# Nanobody swaps against a DUF5615 domain-containing protein

The target, a DUF5615 domain-containing protein from Chloroflexota: MKEEDNKTPPKLLLDEHIWLYLAKLLREQGFDVTHVNEVDLVATPDNKIMEYAISKKMAVVTFNIKDYIPLAIQYVEDGKEHYGVVVSKELSRGELQKRVIKLLKNVTAEELMNSVRYL

The starting binder, a nanobody (VHH): QVQLVESGGGLVQAGGSLRLSCAASGSVSSIVIMGWYRQAPGKERELVAAILLADGTTYYADSVKGRFTISRDNAKNTVYLQMNSLKPEDTAVYYCAAQASNRKSLYWGQGTQVTVSS

Backbone model:
């Protein structure tokens, strides 16, 4: 019997610049992934997207490193919890899919809480 | 689990330069962001600059853009803040801070005083 492995994959909220179809593709594989377009958050300020993600216990996945780094740091400084921020430069659709799947398979929701990760 | 040690503060004339250093030790592999805050007398602490350790992406407050540069020496687990064209309003205690992936709060150094005289 291998060691107990009861880790839960993170829930993801993909920001508006990420390939929309990726969310549907990952849900078909059993992951909990939502795109901001699917919940009417396109053109919504980053702090409101962060609030929504927190309300649903989701990590935000974004190409907008500049705006999300200070936001995530402010949450930690204020003693507020968040469920993770995953940042990346823009990637091809294939490379993006590969890295997001790797994240979902190798990082738990618990490990991603209150952290910033590079995709 | 992470210790941050700052150095490089001091007194400098307006227009001058200083370089701050922050050496990290302990569980350094868990650190995802390092940065510098400052707090002037009577003011709230503000984020000055930050660097994402994975790829070196940087952030700067508007008040320091073009004058301050944050950088990292991977071999020494150290970040630097090069401060050029210093102004009296840059006078503050400068704190190194680090965000680790498994922690709700930042790790903080004890601060180093920077004083810019006119």
């Amino acid at each position: 019997m291998k060691e107990e492995d009861n880790k839960t994959p993170p829930k993801l909220l993909l920001d508006e610049h990420i390939w929309l179809y990726l969310a549907k593709l990952l849900r078909e594989q059993g992951f909990d992934v939502t795109h901001v377009n699917e919940v009417d958050l396109v053109a919504t300020p980053d702090n409101k997207i962060m609030e929504y993600a927190i309300s649903k216990k989701m990590a935000v996945v974004t190409f907008n490193i500049k705006d999300y780094i200070p936001l995530a740091i402010q949450y930690v400084e204020d003693g507020k919890e968040h469920y993770g921020v995953v940042v990346s430069k823009e990637l091809s659709r294939g490379e993006l899919q590969k890295r997001v799947i790797k994240l979902l398979k190798n990082v738990t929701a618990e490990e991603l809480m209150n952290s910033v990760r590079y995709l | 689990q992470v210790q941050l040690v700052e150095s490089g503060g001091g007194l400098v004339q307006a227009g001058g330069s200083l370089r701050l250093s922050c050496a990290a030790s302990g569980s350094v592999s868990s650190i995802v962001i390092m940065g510098w805050y400052r707090q002037a007398p009577g003011k709230e602490r503000e984020l000055v600059a930050a660097i994402l350790l994975a790829d070196g992406t940087t952030y700067y407050a508007d008040s320091v853009k073009g004058r301050f540069t944050i950088s990292r020496d991977n071999a020494k687990n150290t970040v630097y803040l090069q401060m050029n064209s210093l102004k009296p309003e840059d006078t503050a205690v400068y704190y190194c801070a680090a965000q680790a992936s498994n922690r709700k709060s930042l790790y903080w150094g004890q601060g180093t005083q920077v004083t810019v005289s006119s």

The site on the target includes a helical face bearing Lys66, Ile69, Pro70, Ile73, Val76 and Glu77, a loop with Glu81, and a stretch from Glu110 to Tyr118 that runs from helix through loop to strand. All structures and binding effects here are computed, and only experiments could confirm them.

Numbering is sequential along each chain and follows no antibody scheme. Every swap is made in the binder, on the best design so far, called the template. The first template is the starting nanobody, which the model cannot place reliably on the target.

## Design 1

What happens on changing tyrosine 59 to aspartate in CDR2 and serine 101 to glycine in CDR3?

Prediction: The nanobody is less likely to bind, by the model. It trades an aromatic ring for a charge and may gain loop flexibility, but neither version docks reliably, so the cause is open.

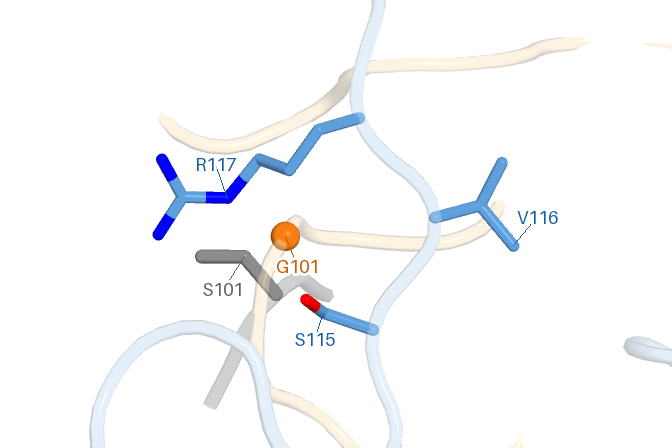
Serine 101 to glycine, with the old side chain in gray, the new residue in orange, and target Ser115, Val116 and Arg117 in blue. Dashes in these pictures mark polar contacts in a single prediction; the text counts only contacts that most of the models share.

## Design 2

What does arginine 103 to lysine do in CDR3?

Prediction: Predicted binding is essentially unchanged, and the template keeps arginine. The swap preserves the positive charge, and the placement stays uncertain.

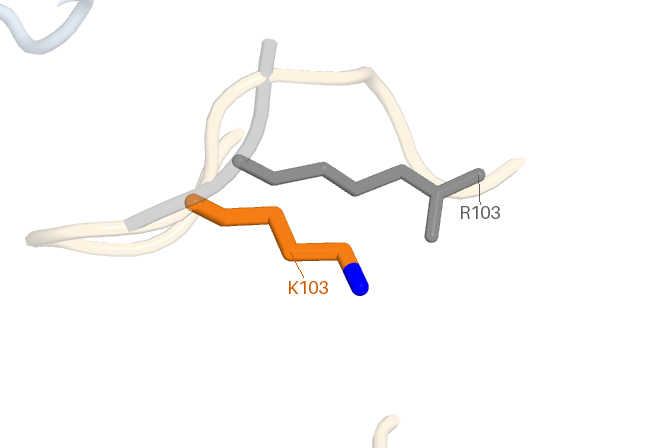
Arginine 103 to lysine, with no target residue near enough to draw.

## Design 3

How does leucine 106 to tyrosine, in CDR3, fare?

Prediction: Predicted affinity falls. Tyrosine is larger and more polar than leucine, but there are no trustworthy contacts to show which property matters.

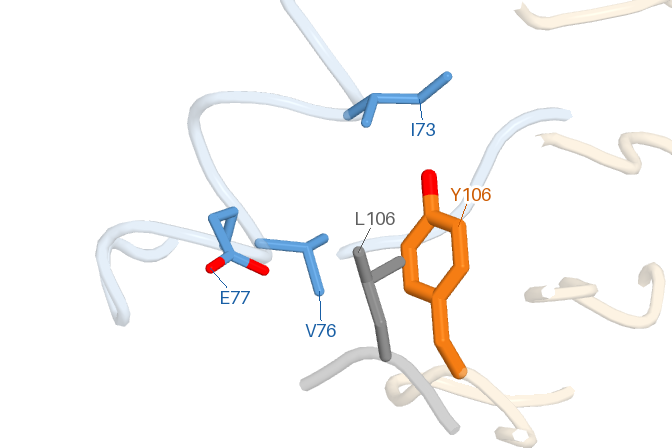
Leucine 106 to tyrosine, with target Ile73, Val76 and Glu77.

## Design 4

What comes of isoleucine 33 to leucine in CDR1 with alanine 50 to proline in CDR2?

Prediction: The design is about as likely to bind as the template, by the model, and is set aside. One swap moves a side-chain branch and the other restricts the backbone, yet no clear binding mode emerges.

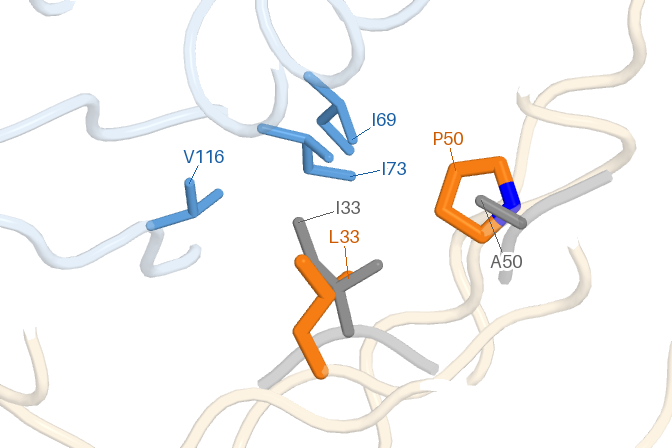
Isoleucine 33 to leucine and alanine 50 to proline, with target Ile69, Ile73 and Val116.

## Design 5

What about alanine 50 to aspartate?

Prediction: This CDR2 swap is predicted to destabilize the complex. A charge may be harder to accommodate than a methyl group, though that is conjecture without a dependable structure.

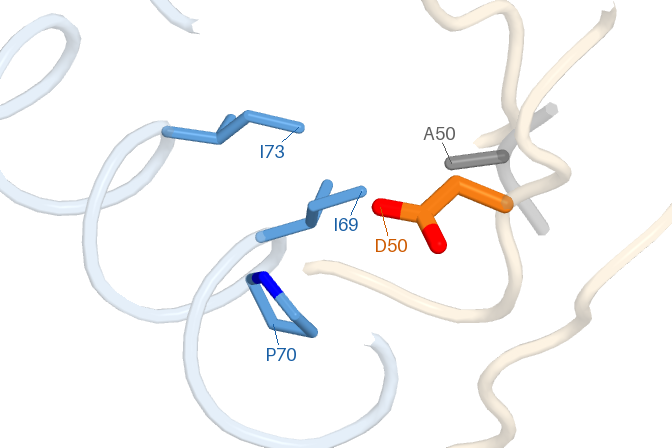
Alanine 50 to aspartate, with target Ile69, Pro70 and Ile73.

## Design 6

What follows from aspartate 55 to asparagine and tyrosine 59 to glutamine, both in CDR2?

Prediction: Predicted affinity decreases. Neutral amides replace a charge and a ring at once, so the effects cannot be separated, and the docking remains unresolved.

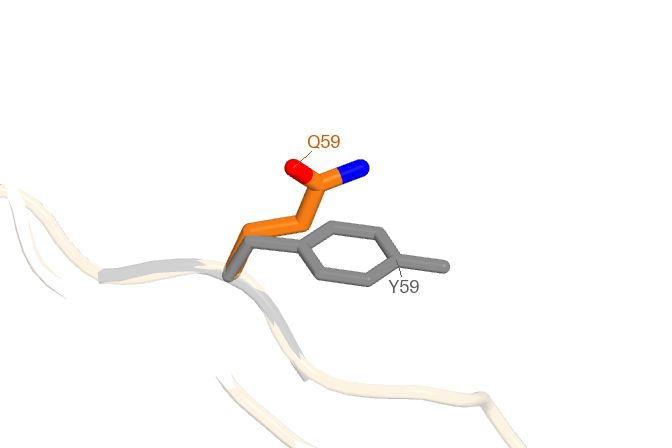
Tyrosine 59 to glutamine, with the old binder laid onto the new pose and no target residue near enough to draw.

## Design 7

How do isoleucine 33 to threonine in CDR1 and alanine 54 to tyrosine in CDR2 act together?

Prediction: Predicted binding is reduced. One position becomes more polar and the other much bulkier, but the modelled complex is too uncertain to implicate either.

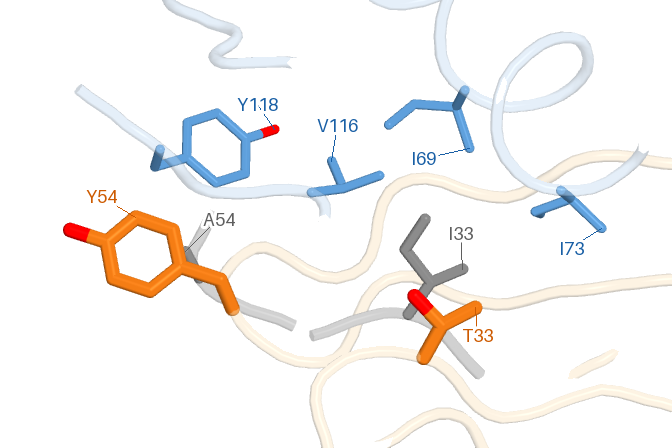
Isoleucine 33 to threonine and alanine 54 to tyrosine, with target Ile69, Ile73, Val116 and Tyr118.

## Design 8

What does tyrosine 59 to phenylalanine do on its own?

Prediction: Binding is less likely, by the model. Only the hydroxyl is removed, which suggests that it contributes something, although no partner for it can be identified.

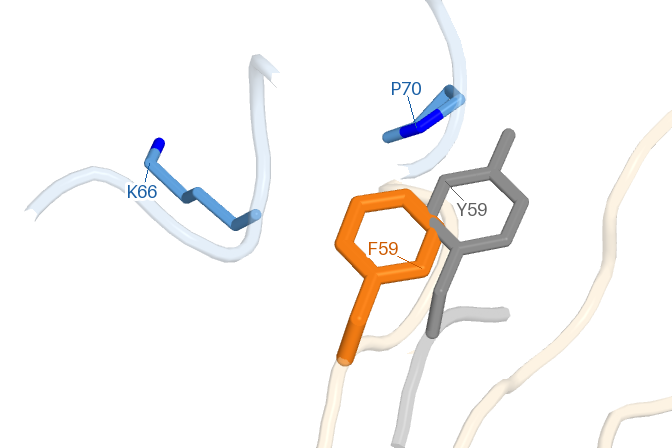
Tyrosine 59 to phenylalanine, with target Lys66 and Pro70.

## Design 9

What is the effect of serine 101 to asparagine in CDR3?

Prediction: Predicted affinity holds roughly steady, so serine stays. Both residues are neutral and polar, and neither yields a well-defined complex.

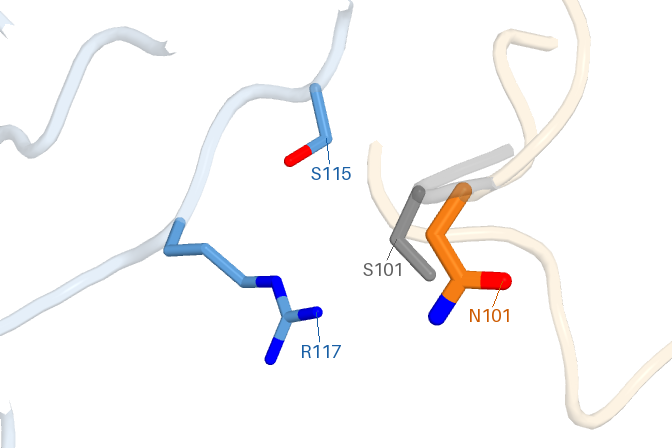
Serine 101 to asparagine, with target Ser115 and Arg117.

## Design 10

How does the nanobody respond to lysine 104 to glutamine in CDR3?

Prediction: Its predicted affinity falls, leaving the starting sequence as the template. The lost positive charge may matter at a site with several glutamates, but no reliable contacts back this up.

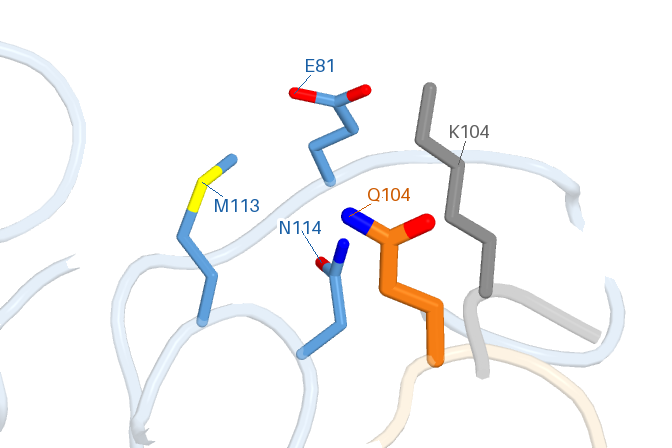
Lysine 104 to glutamine, with target Glu81, Met113 and Asn114.

## Design 11

What happens with aspartate 55 to serine in CDR2?

Prediction: Predicted affinity rises sharply, and this design becomes the template. With Asp55 the model finds no settled position for the nanobody; now it does, with Ser55 resting against target Tyr118. A small neutral side chain plausibly suits that ring better than a carboxylate, which is costly to strip of water.

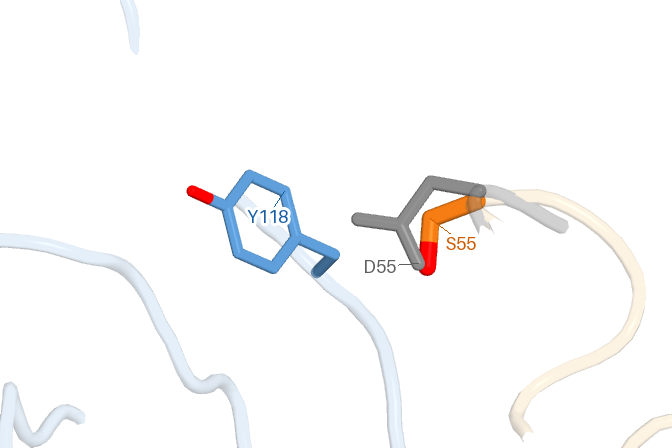
Aspartate 55 to serine, with target Tyr118 and the old binder laid onto the new pose.

## Design 12

What results from tyrosine 59 to serine in CDR2 plus serine 105 to asparagine in CDR3?

Prediction: The pair is predicted to destabilize the complex greatly. In the template, Tyr59 lies against target Lys66, Ile69 and Pro70, while Ser105 only grazes target Val76. After the swaps, the defined binding mode is gone. Losing the ring's broad contact is the likelier cause, though neither swap is tested alone.

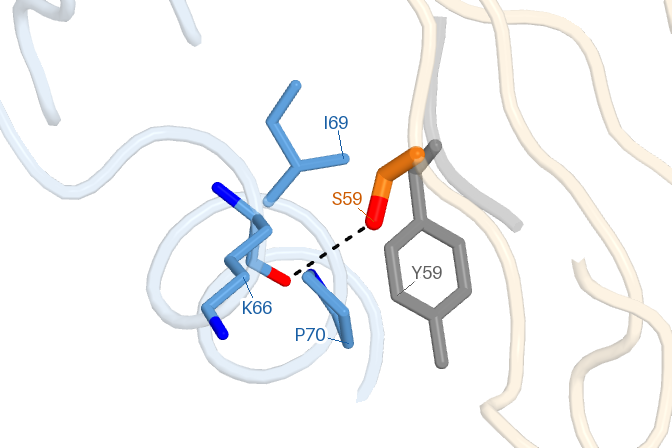
Tyrosine 59 to serine, with target Lys66, Ile69 and Pro70.

## Design 13

What does asparagine 102 to tyrosine do in CDR3?

Prediction: Predicted binding is reduced. Asn102 lightly brushes target Glu110, Met113, Asn114 and Ser115, whereas the tyrosine presses on Glu110 and Glu111. The closer contact brings no benefit, perhaps because a bulky ring is a poor neighbor for acidic groups that prefer water.

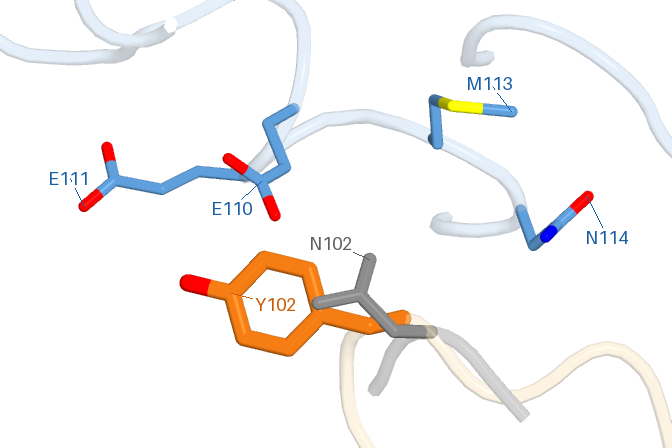
Asparagine 102 to tyrosine, with target Glu110, Glu111, Met113 and Asn114.

## Design 14

How do isoleucine 33 to valine in CDR1 and threonine 57 to valine in CDR2 fare?

Prediction: Predicted affinity increases, and both swaps join Ser55 in the template. Ile33 sits against target Ile73, which the shorter Val33 scarcely reaches. Thr57 contacts target Ile65 and Tyr118, and Val57 keeps only Tyr118.

These lighter contacts do not explain the gain. Replacing threonine's hydroxyl with a methyl may suit the target's ring, but the credit belongs to the pair.

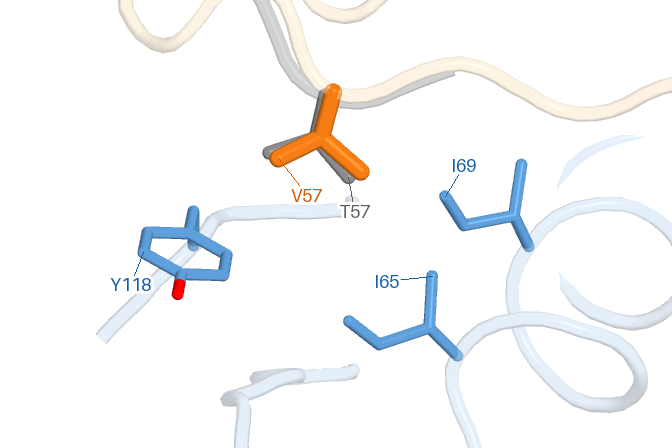
Threonine 57 to valine, with target Ile65, Ile69 and Tyr118.

## Design 15

What is the effect of leucine 52 to isoleucine in CDR2?

Prediction: The nanobody is far less likely to bind, by the model. Leu52 nestles against target Ile69 and Val116, bridging helix and strand. Ile52 merely skims those two, along with Val87, Arg117 and Tyr118. The isomers are alike in size and hydrophobicity, so shape probably decides: branching next to the backbone seems to spoil the fit.

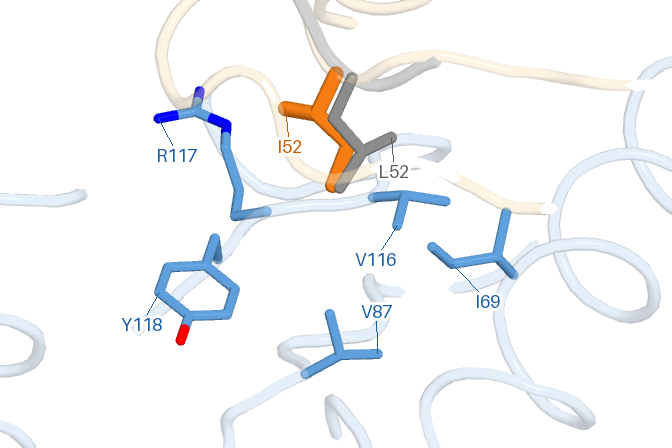
Leucine 52 to isoleucine, with target Ile69, Val87, Val116, Arg117 and Tyr118.

## Design 16

What comes of serine 55 to arginine in CDR2?

Prediction: Predicted affinity falls steeply. Arginine keeps serine's contact with target Tyr118 but brings its positive charge close to target Arg99. Repulsion is a likely cause, possibly along with bulk. Since aspartate also does much worse than serine, the position appears to prefer a small, uncharged residue.

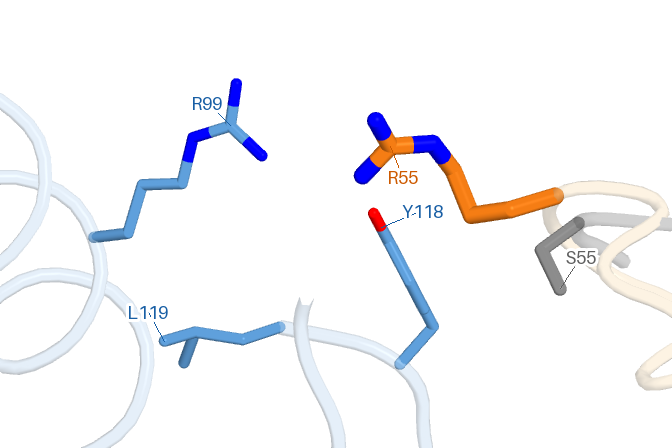
Serine 55 to arginine, with target Arg99, Tyr118 and Leu119.

## Design 17

What follows from tyrosine 59 to glycine in CDR2 with arginine 103 to leucine in CDR3?

Prediction: Predicted binding is greatly reduced. The template's Tyr59 covers target Ile69 and Pro70, and its Arg103 makes only glancing contact with target Val76 and Asn114. The new design cannot be placed with any certainty. Removing the ring probably matters most, in line with the other replacements of Tyr59, but Leu103 may contribute.

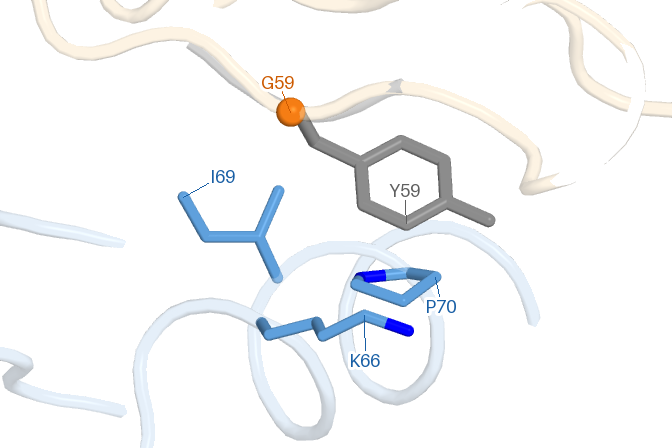
Tyrosine 59 to glycine, with the variant laid onto the earlier design's pose beside target Lys66, Ile69 and Pro70.

## Design 18

What does glutamine 99 to asparagine do in CDR3?

Prediction: The swap is predicted to stabilize the complex and is kept. Both amides lean on target Val76 and hydrogen-bond to the backbone of target Asn114, so the differences lie elsewhere. Binder Val32 now meets target Ser115, binder Leu52 reaches target Tyr118, and binder Ser101 hydrogen-bonds to the backbone of target Glu111. Holding the same bond with a shorter side chain may draw the surrounding loops closer.

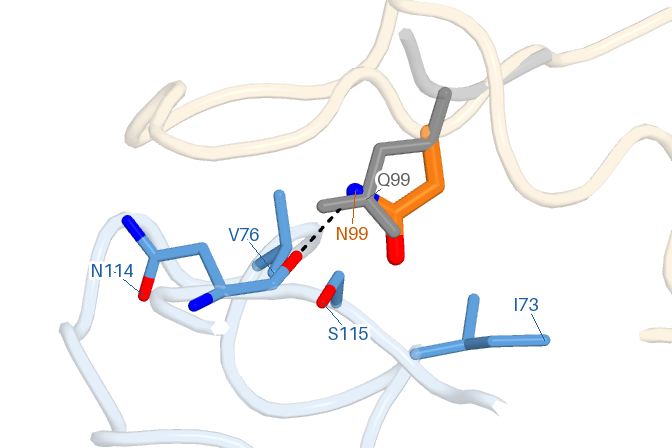
Glutamine 99 to asparagine, with target Ile73, Val76, Asn114 and Ser115.

## Which design comes out best?

Design 18 does, and its predicted affinity is far above that of the starting nanobody. It carries isoleucine 33 to valine, aspartate 55 to serine, threonine 57 to valine and glutamine 99 to asparagine, and its interface is modelled with confidence.

Its sequence: QVQLVESGGGLVQAGGSLRLSCAASGSVSSIVVMGWYRQAPGKERELVAAILLASGVTYYADSVKGRFTISRDNAKNTVYLQMNSLKPEDTAVYYCAANASNRKSLYWGQGTQVTVSS

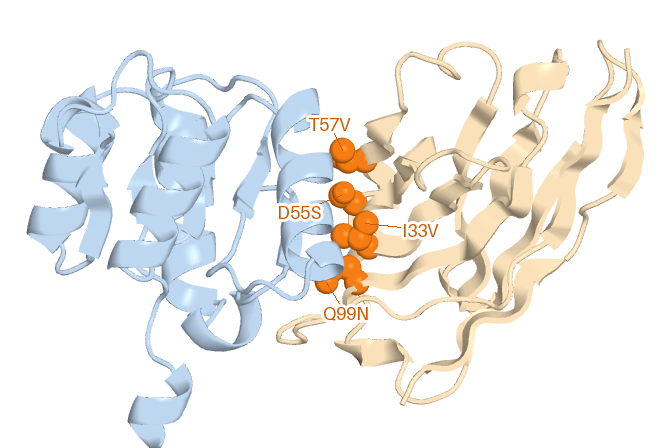
The whole final complex, with the target in pale blue, the binder in pale orange and the side chains that differ from the start as orange spheres.

## What does this target want from a binder?

The predictions favor a closely fitted, largely nonpolar CDR2 surface over target Ile69, Pro70, Val116 and Tyr118. That means leucine's particular shape at binder position 52, a small neutral serine at 55 and tyrosine at 59. Valines at 33 and 57 are favored as a pair.

In CDR3, they favor a short amide at 99 that bonds to the backbone of target Asn114. Binder Ser101 and the backbone at 102 and 103 add hydrogen bonds along target Glu111, Met113 and Asn114. Binder Lys104 forms a salt bridge with target Glu81, and Leu106 lies on target Ile73, Val76 and Glu77, which may explain why replacing either lowers predicted affinity in the starting nanobody.

The framework also takes part, though no swap tests it. Binder Tyr37 hydrogen-bonds to target Glu77, Arg45 forms a salt bridge with the same glutamate, Leu47 rests on target Pro70, and Asp62 pairs with target Lys66. Binder Lys65 sits near that lysine too and may repel it.

The predictions argue against either charge at binder position 55, isoleucine at 52, aspartate at 50, tyrosine at 102 or 106, losing the positive charge at 104, and replacing Tyr59.